Researcher: The target is coenzyme PQQ synthesis protein B from Gammaproteobacteria, with this sequence: MPLKSEAPPYSPHRHNTVPGDNVGIRVEDTRTGKNVFYAPGLGVVEDHVLEFMRNADVVLVDGTVWTDDEMSKEGISDKRAQEMGHINQSEEGGTISFLNSMERPRKILIHINNTNPILNEESAERQVLNNAGIELAYDGMDIEL

The starting design is a 63-residue minibinder: MLEVTVFSDGIEVYLEDDDETVVIRSKDGRERIEVSIDENGRMRVRILRNRPGENEEVFAEPN

Structure prediction before any mutation:
């Protein structure tokens, strides 16, 4: 059975914000301070989470839906994405908005729902990301820090 | 050398036997990421799996 976390002695085994709105992990090279922040489930953007992103060299961040009502429009669910722990990319206060405020990290969306139009390389939504310098994760992507 | 801080129990994390690789897996199996220190001492992030989510499996209850 996989372990939930195997951290160095002085790192928390697990600690989270209460309930279920943010999922994340930071991995840091302690010799250089270089680090990646992986947040596939980002439901409420808290100040400490934003600070982790601002100080990261790479962020792999929740790209689940383009709009909050994306699944409702498709007739798949009555719930909005934020109710399920996922902030959207395109609306006010969404992922693009706060990523654009950050200078340090390379910005990569991950954890993308199959309803999200950014999966289509030719979509207008994908072009918005391209113009903002926000990349999509893909199988085999290899990032050197 | 790699230090891991976890903010949720939704992620499975392991250290590989070589102590220089962190493997991150989502519980739903859609994502697998390796973070490692390469032979030149540089930190690398490799995305080994990044499958688009199926609506029913991850983000919506079936009707």
């Amino acid at each position: 059975m996989p372990l939930k976390s195997e951290a160095p002695p002085y790192s928390p085994h697990r600690h989270n914000t209460v309930p279920g709105d943010n999922v994340g992990i930071r991995v840091e090279d302690t010799r250089t301070g270089k680090n990646v922040f992986y947040a596939p489930g980002l439901g409420v953007v808290e100040d400490h989470v934003l600070e982790f992103m601002r100080n990261a060299d790479v962020v792999l961040v929740d790209g689940t839906v383009w709009t909050d009502d994306e699944m409702s429009k498709e007739g798949i669910s009555d719930k909005r994405a934020q109710e399920m722990g996922h902030i959207n990319q395109s609306e006010e206060g969404g992922t693009i908005s706060f990523l654009n405020s950050m200078e340090r990290p390379r910005k990569i969306l991950i954890h993308i729902n199959n309803t999200n139009p950014i999966l289509n390389e030719e979509s207008a939504e994908r072009q918005v990301l391209n113009n903002a310098g926000i990349e999509l994760a893909y199988d085999g992507m290899d990032i050197e820090l | 050398m790699l230090e891991v801080t976890v903010f949720s129990d939704g992620i499975e994390v392991y250290l590989e036997d070589d102590d220089e690789t962190v493997v991150i897996r989502s519980k739903d199996g859609r994502e697998r990421i390796e973070v490692s220190i390469d032979e030149n001492g540089r930190m690398r992030v490799r995305i080994l799996r990044n499958r688009p989510g199926e609506n029913e499996e991850v983000f919506a209850e079936p009707n």

Where does it sit?

Modeller: It covers a site made largely of strands, pairing its backbone with the target's along Gly24 to Thr30 and Gly140 to Leu145. All structures and binding outcomes here are computed predictions, not measurements. Each mutant is compared with the template, the best design so far.

Researcher: What happens with glutamate in place of Arg49 and phenylalanine in place of Glu56?

Modeller: This mutant is predicted to bind better and becomes the template. Binder position 49 only grazes target Asp139 either way. Glu56 has no stable contact, whereas Phe56, in a shifted pose, packs against a target patch including Val65, Met71 and Met84. Burying the ring may help, but neither mutation is tested alone.

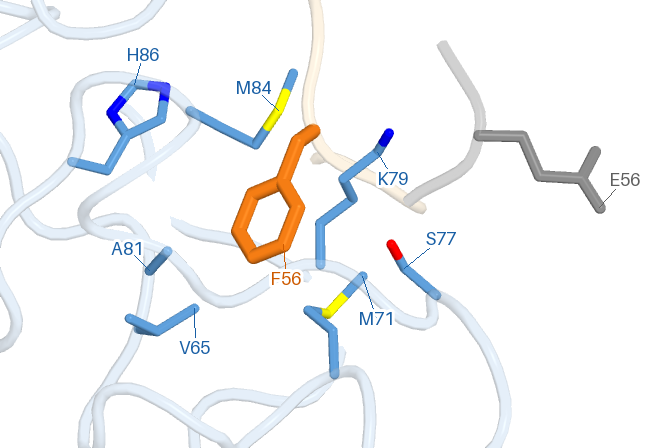
Phenylalanine (orange) in place of Glu56 (gray, overlaid on the new pose), with target residues including Val65, Met71 and Met84 in blue. In every panel, a dashed line is a polar contact in that particular model; the text counts only contacts that most of the models share.

Researcher: And arginine in place of Ile33, with lysine in place of Arg51?

Modeller: The pair is predicted to bind far worse. Binder Ile33 rests on target Tyr38 and Leu60; arginine keeps Tyr38 but trades Leu60 for Ile110. Lys51 loses only a faint touch on target Ile112. A charge among hydrophobic residues is a plausible cause, though the two effects cannot be separated.

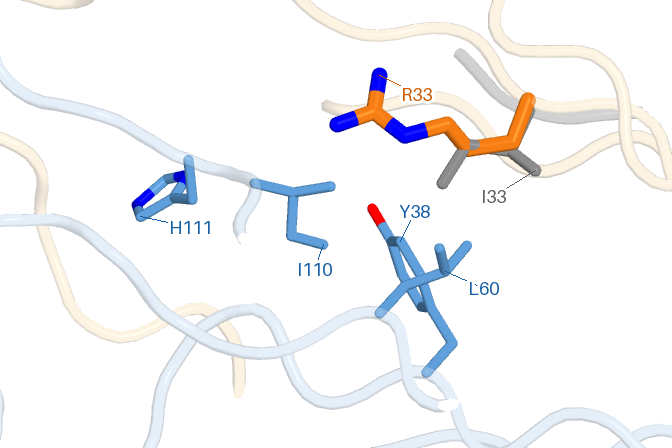
Arginine in place of Ile33, with target Tyr38, Leu60 and Ile110.

Researcher: What about lysine in place of Met43?

Modeller: It is predicted to bind far worse. The methionine lies against target Val27, Lys34, Asn35 and Leu145. Lysine gains a salt bridge to target Asp29 but leaves Val27 and Asn35, suggesting that a charge pair cannot replace nonpolar packing here.

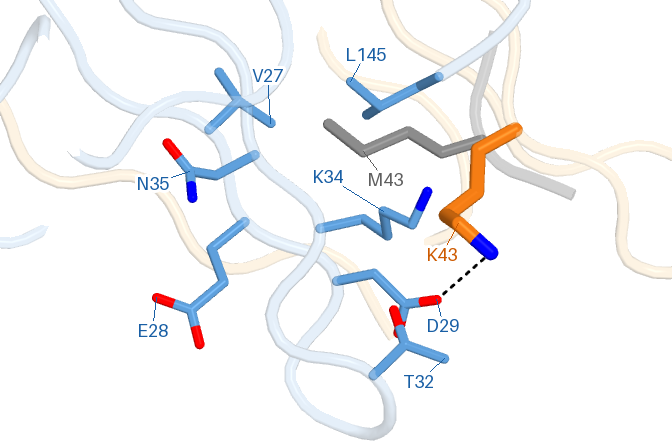
Lysine in place of Met43, with target Val27, Asp29 and Leu145.

Researcher: How does tyrosine fare in place of Glu31?

Modeller: Predicted binding is worse. The glutamate hydrogen-bonds to target Tyr38 and the backbone of His111. Tyrosine leans on target Pro40 and His111 without either bond, so lost polar contacts may be the cost.

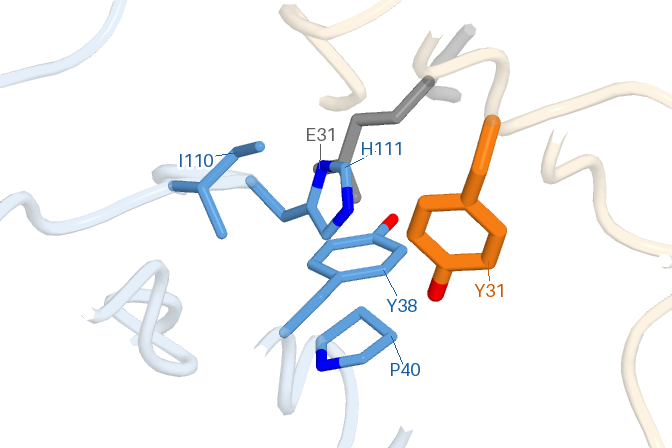
Tyrosine in place of Glu31, with target Tyr38, Pro40 and His111.

Researcher: Tryptophan in place of Glu3, together with threonine in place of Asp19?

Modeller: That mutant is predicted to bind worse. Binder position 3 keeps its backbone bond to target Glu28 and its packing on Thr30, and adds Pro8. Position 19 has no lasting contact before or after. These contacts do not explain the decline.

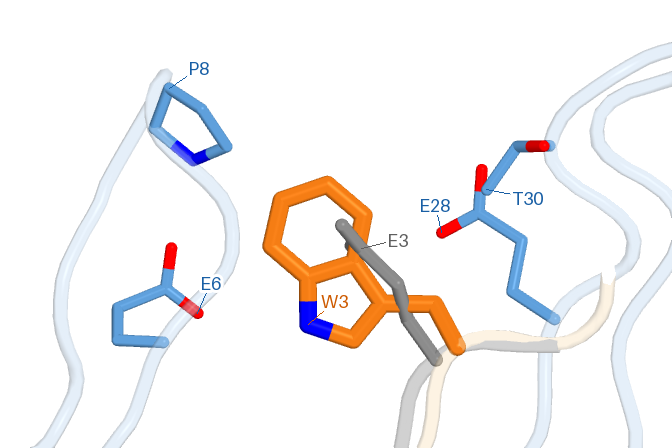
Tryptophan in place of Glu3, with target Pro8, Glu28 and Thr30.

Researcher: What of phenylalanine in place of Met43 and tryptophan in place of Ile47?

Modeller: Together they are predicted to bind about as well as the template, which stays. The pose shifts, but both positions keep their backbone bonds. Binder Phe43 meets target Asp29, Lys34 and Leu145, while Trp47 exchanges packing on target Leu60 and Met141 for Tyr38, Ile110 and Ala137. Larger hydrophobic side chains seem tolerable, at least in combination.

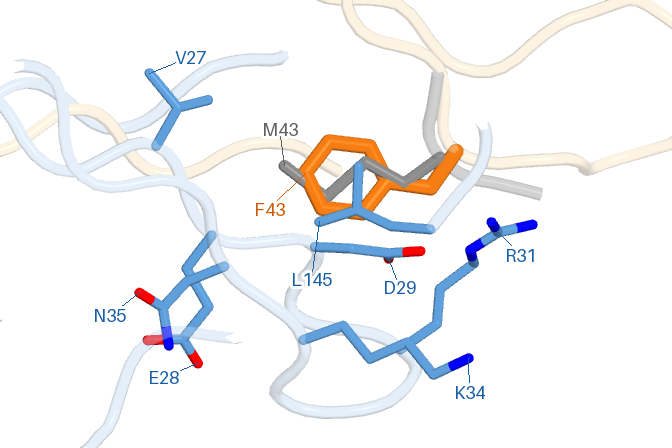
Phenylalanine in place of Met43, with target Asp29, Lys34 and Leu145.

Researcher: And aspartate in place of Leu15?

Modeller: This one is predicted to bind far worse. The leucine only brushes target Leu3, Lys4 and Ser5, and the mutant cannot be placed reliably on the target. Aspartate is charged and suits strands poorly, so it may disturb the binder's own fold.

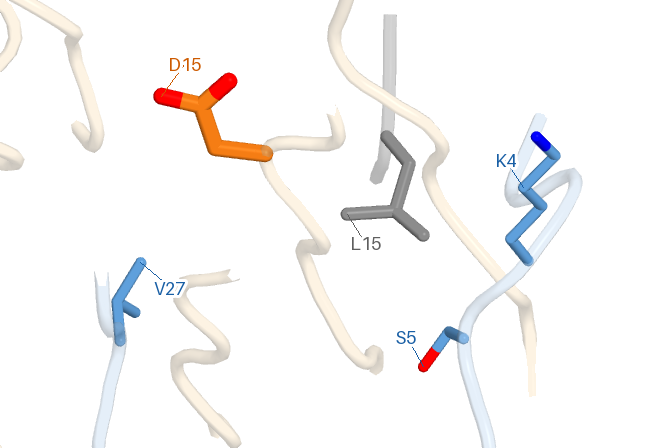
Aspartate in place of Leu15, overlaid on the template's pose, with target Lys4, Ser5 and Val27.

Researcher: What does leucine do in place of Glu31?

Modeller: The mutant is predicted to bind worse. Leucine still packs against target Tyr38 and Ile110, but cannot make glutamate's hydrogen bonds to Tyr38 and His111. As with tyrosine, packing alone appears insufficient.

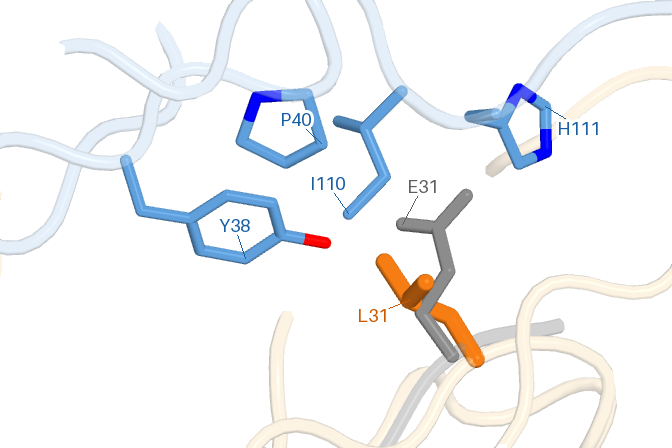
Leucine in place of Glu31, with target Tyr38, Ile110 and His111.

Researcher: Glutamate in place of Asp19?

Modeller: Predicted binding is essentially unchanged, so aspartate stays. The charge is the same, and neither loop residue holds a contact with the target.

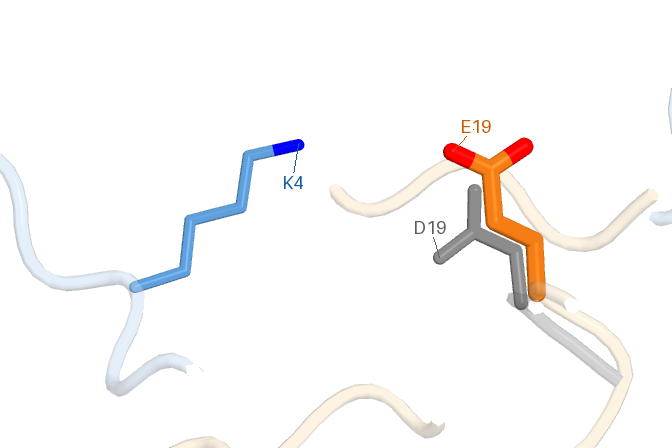
Glutamate in place of Asp19, with target Lys4.

Researcher: How about valine in place of Ile11?

Modeller: It is predicted to bind about the same and is not kept. The isoleucine packs against target Val23, Gly24, Ile25, Tyr38 and Pro40, a patch the shorter valine scarcely reaches. That packing apparently contributes little.

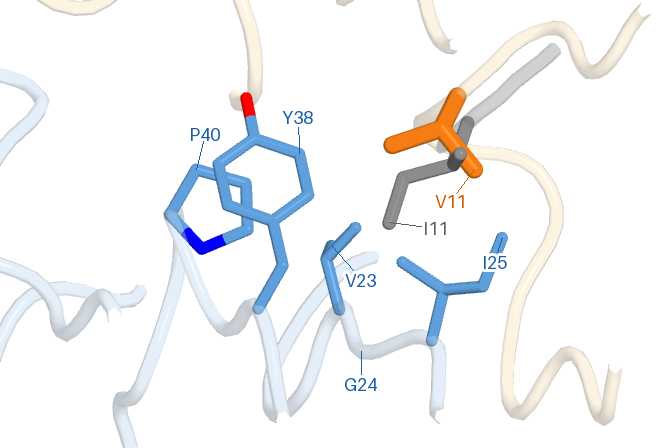
Valine in place of Ile11, with target Val23, Tyr38 and Pro40.

Researcher: And methionine in place of Arg30?

Modeller: There is little change in predicted binding, and the template stands. The arginine hydrogen-bonds to target His111 and Asn113, while methionine, in a shifted pose, has no regular partner. Those bonds may be dispensable, or offset by new packing on target Ile110 from binder Ile47 and Asn50.

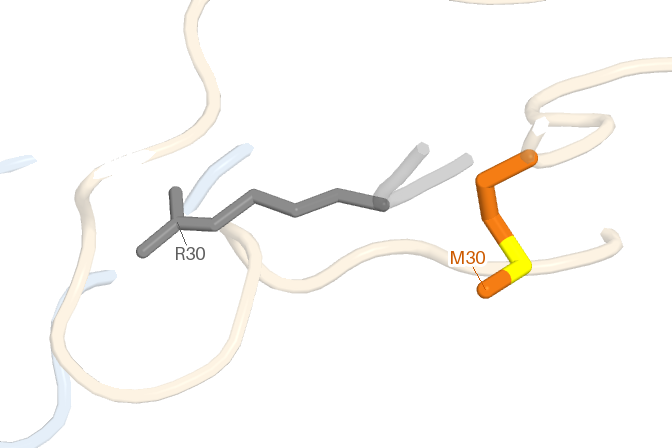
Methionine in place of Arg30, with the old binder overlaid on the new pose and no target residue close enough to draw.

Researcher: What comes of threonine in place of Val13?

Modeller: The mutant is predicted to bind better and takes over as template. The valine touches target Ile25, whereas threonine makes no persistent contact. The pose shifts, with binder Asp18 gaining a salt bridge to target Arg31 and binder Ile37 meeting target Asp29. The benefit may be indirect, since local contacts do not explain it.

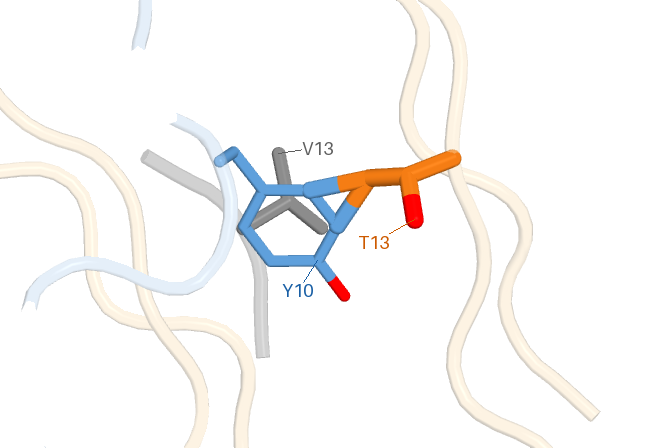
Threonine in place of Val13, with the old binder overlaid on the new pose and target Tyr10 shown.

Researcher: Leucine in place of Asp17, along with lysine in place of Met43?

Modeller: This combination is predicted to bind far worse. Binder position 17 goes from no stable contact to grazing target Tyr10. Lys43 again bridges to target Asp29 and abandons Val27 and Asn35. The lysine is the likelier cause, given its effect alone on the earlier template.

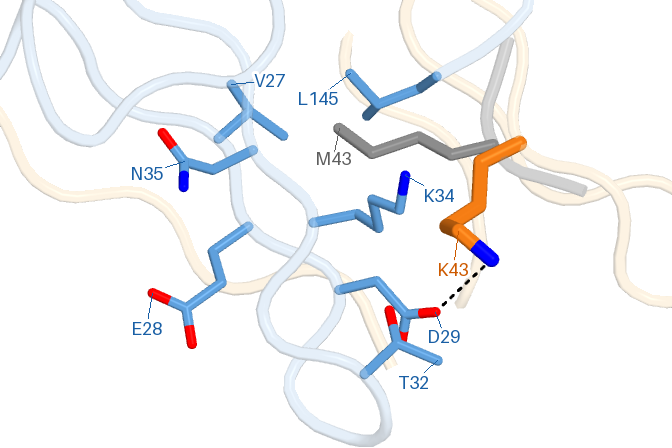
Lysine in place of Met43, with target Val27, Asp29 and Asn35.

Researcher: What about isoleucine in place of Glu31 and proline in place of Asn50?

Modeller: Predicted binding is far worse. Binder Ile31 loses the hydrogen bonds to target Tyr38 and His111. Binder Asn50 bonds to the backbone of target Ala137 and, through its own backbone, to Asp139; proline, which has no hydrogen-bond donor, does neither. The pose also moves, and either mutation or both could be responsible.

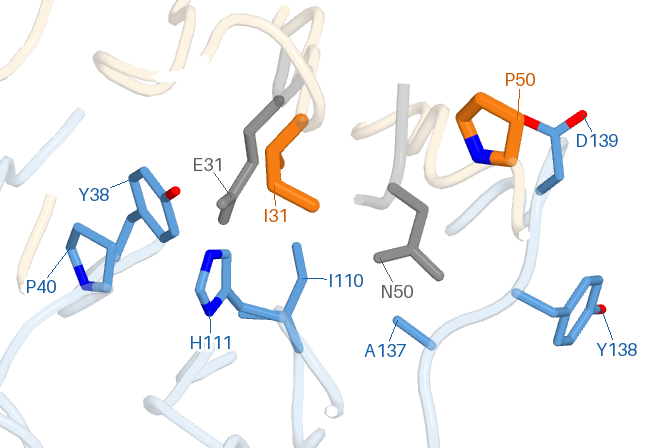
Isoleucine in place of Glu31 and proline in place of Asn50, with target Tyr38, His111, Ala137 and Asp139.

Researcher: And tryptophan in place of Thr13?

Modeller: It is predicted to bind worse. Unlike threonine, tryptophan packs against target Lys4 and Ile25, and the pose shifts. Valine also reaches Ile25 and trails threonine, so a small polar residue may let the binder settle more favorably.

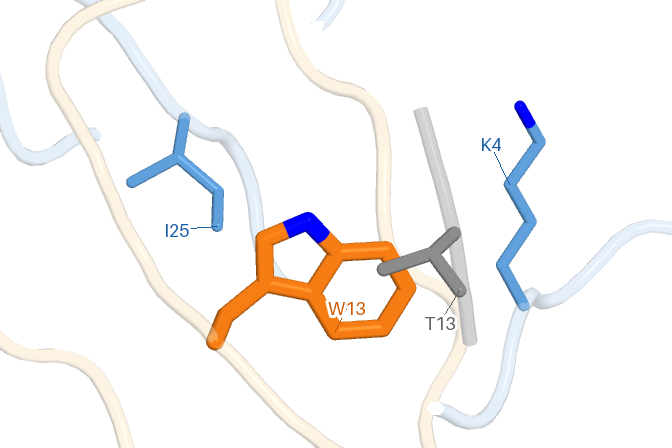
Tryptophan in place of Thr13, with the old binder overlaid on the new pose and target Lys4 and Ile25 shown.

Researcher: Isoleucine in place of Tyr14?

Modeller: The mutant is predicted to bind much like the template and is not carried forward. Although the pose moves, a glancing contact with target Lys4 merely gives way to one with target Arg14.

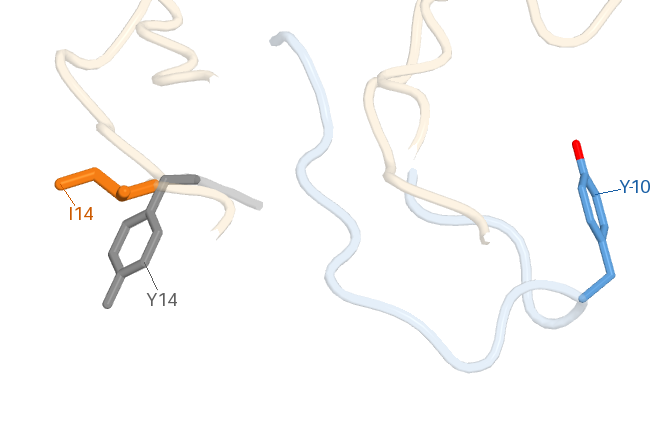
Isoleucine in place of Tyr14, with target Tyr10.

Researcher: And phenylalanine in place of Tyr14?

Modeller: This is predicted to bind better, making it the new template. Where tyrosine only skims target Lys4, phenylalanine packs against target His13, perhaps more easily without the hydroxyl. Elsewhere, binder Glu3 gains a salt bridge to target Arg26, and binder Ser8 and Asp9 meet target Thr17 and Val18.

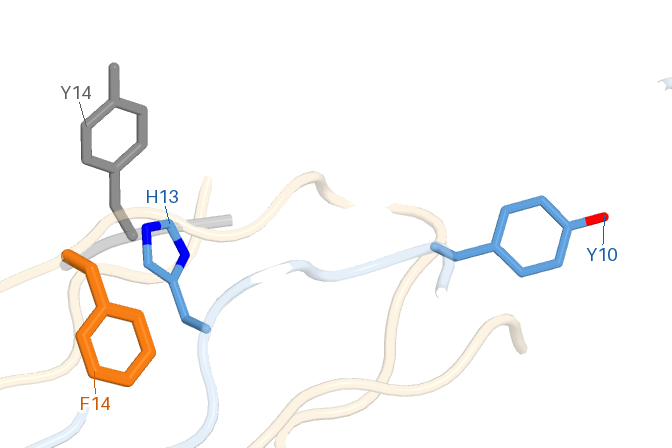
Phenylalanine in place of Tyr14, with target Tyr10 and His13.

Researcher: What happens with phenylalanine in place of Ile24?

Modeller: That mutant is predicted to bind worse. The ring keeps isoleucine's contacts with target Ile25 and Tyr38 and adds Gly24 and Pro40. However, the binder loses contacts with target His15, Thr17 and Val18, so the bulk may disturb the fit nearby.

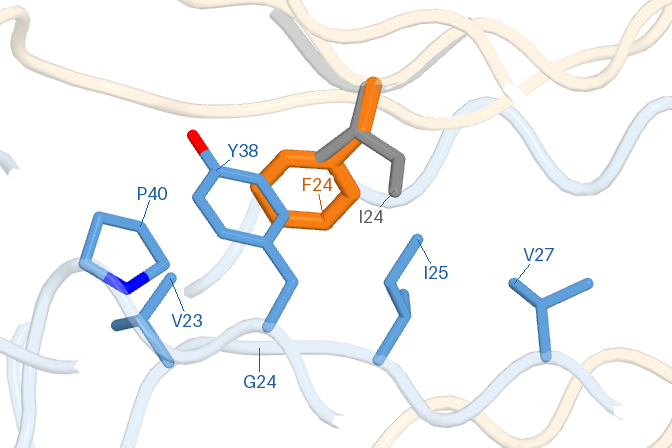
Phenylalanine in place of Ile24, with target Gly24, Ile25, Tyr38 and Pro40.

Researcher: How does arginine fare in place of Glu3?

Modeller: It is predicted to bind about equally well, so glutamate remains. A salt bridge to target Glu28 replaces the one to Arg26, and the backbone bond to Glu28 persists, which looks like an even exchange.

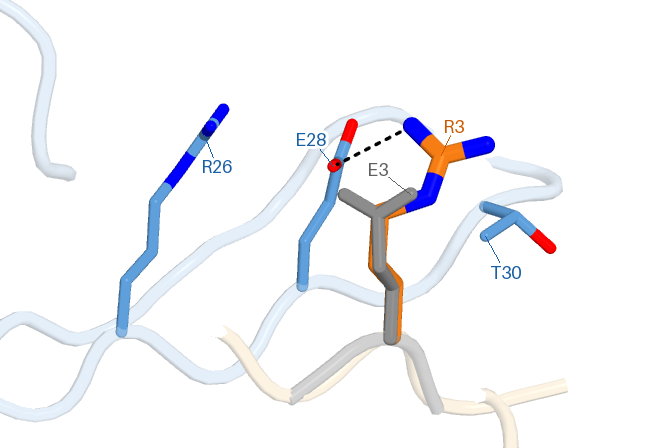
Arginine in place of Glu3, with target Arg26, Glu28 and Thr30.

Researcher: Which design comes out best overall?

Modeller: The one with glutamate in place of Arg49, phenylalanine in place of Glu56, threonine in place of Val13 and phenylalanine in place of Tyr14. It is predicted to bind far better than the start, and its sequence is: MLEVTVFSDGIETFLEDDDETVVIRSKDGRERIEVSIDENGRMRVRILENRPGENFEVFAEPN

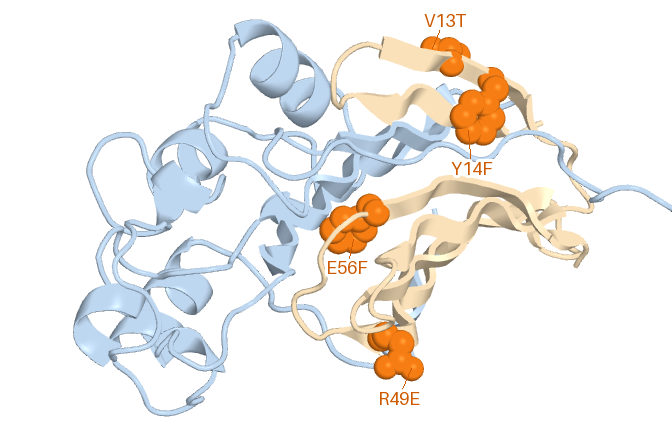
The final complex, with the target pale blue, the binder pale orange and side chains that differ from the start as orange spheres.

Researcher: So what does this target want from a binder?

Modeller: The predictions favor backbone pairing along both target stretches, through binder residues 1, 3, 5 and 7 and residues 43, 45 and 47. Between these, they favor hydrophobic side chains: binder Ile24 and Ile33 against target Tyr38, and Met43 against target Val27 and Leu145. Around that core, they favor binder Glu31 hydrogen-bonding near target His111, and the best design retains Asn50 and the salt bridges from binder Arg42, Arg44 and Arg46 to target Asp142 and Glu144.

They also prefer small, polar threonine at binder position 13, phenylalanine at 14, and Phe56 together with Glu49. In the final pose Phe56 lies on target Thr17, Pro40 and His111, so its exact location is less certain.

The changes to avoid are charges at binder positions 15, 43 and probably 33, large rings at 13 or 24, and hydrophobic or aromatic replacements for Glu31. Extra contacts alone do not ensure better predicted binding.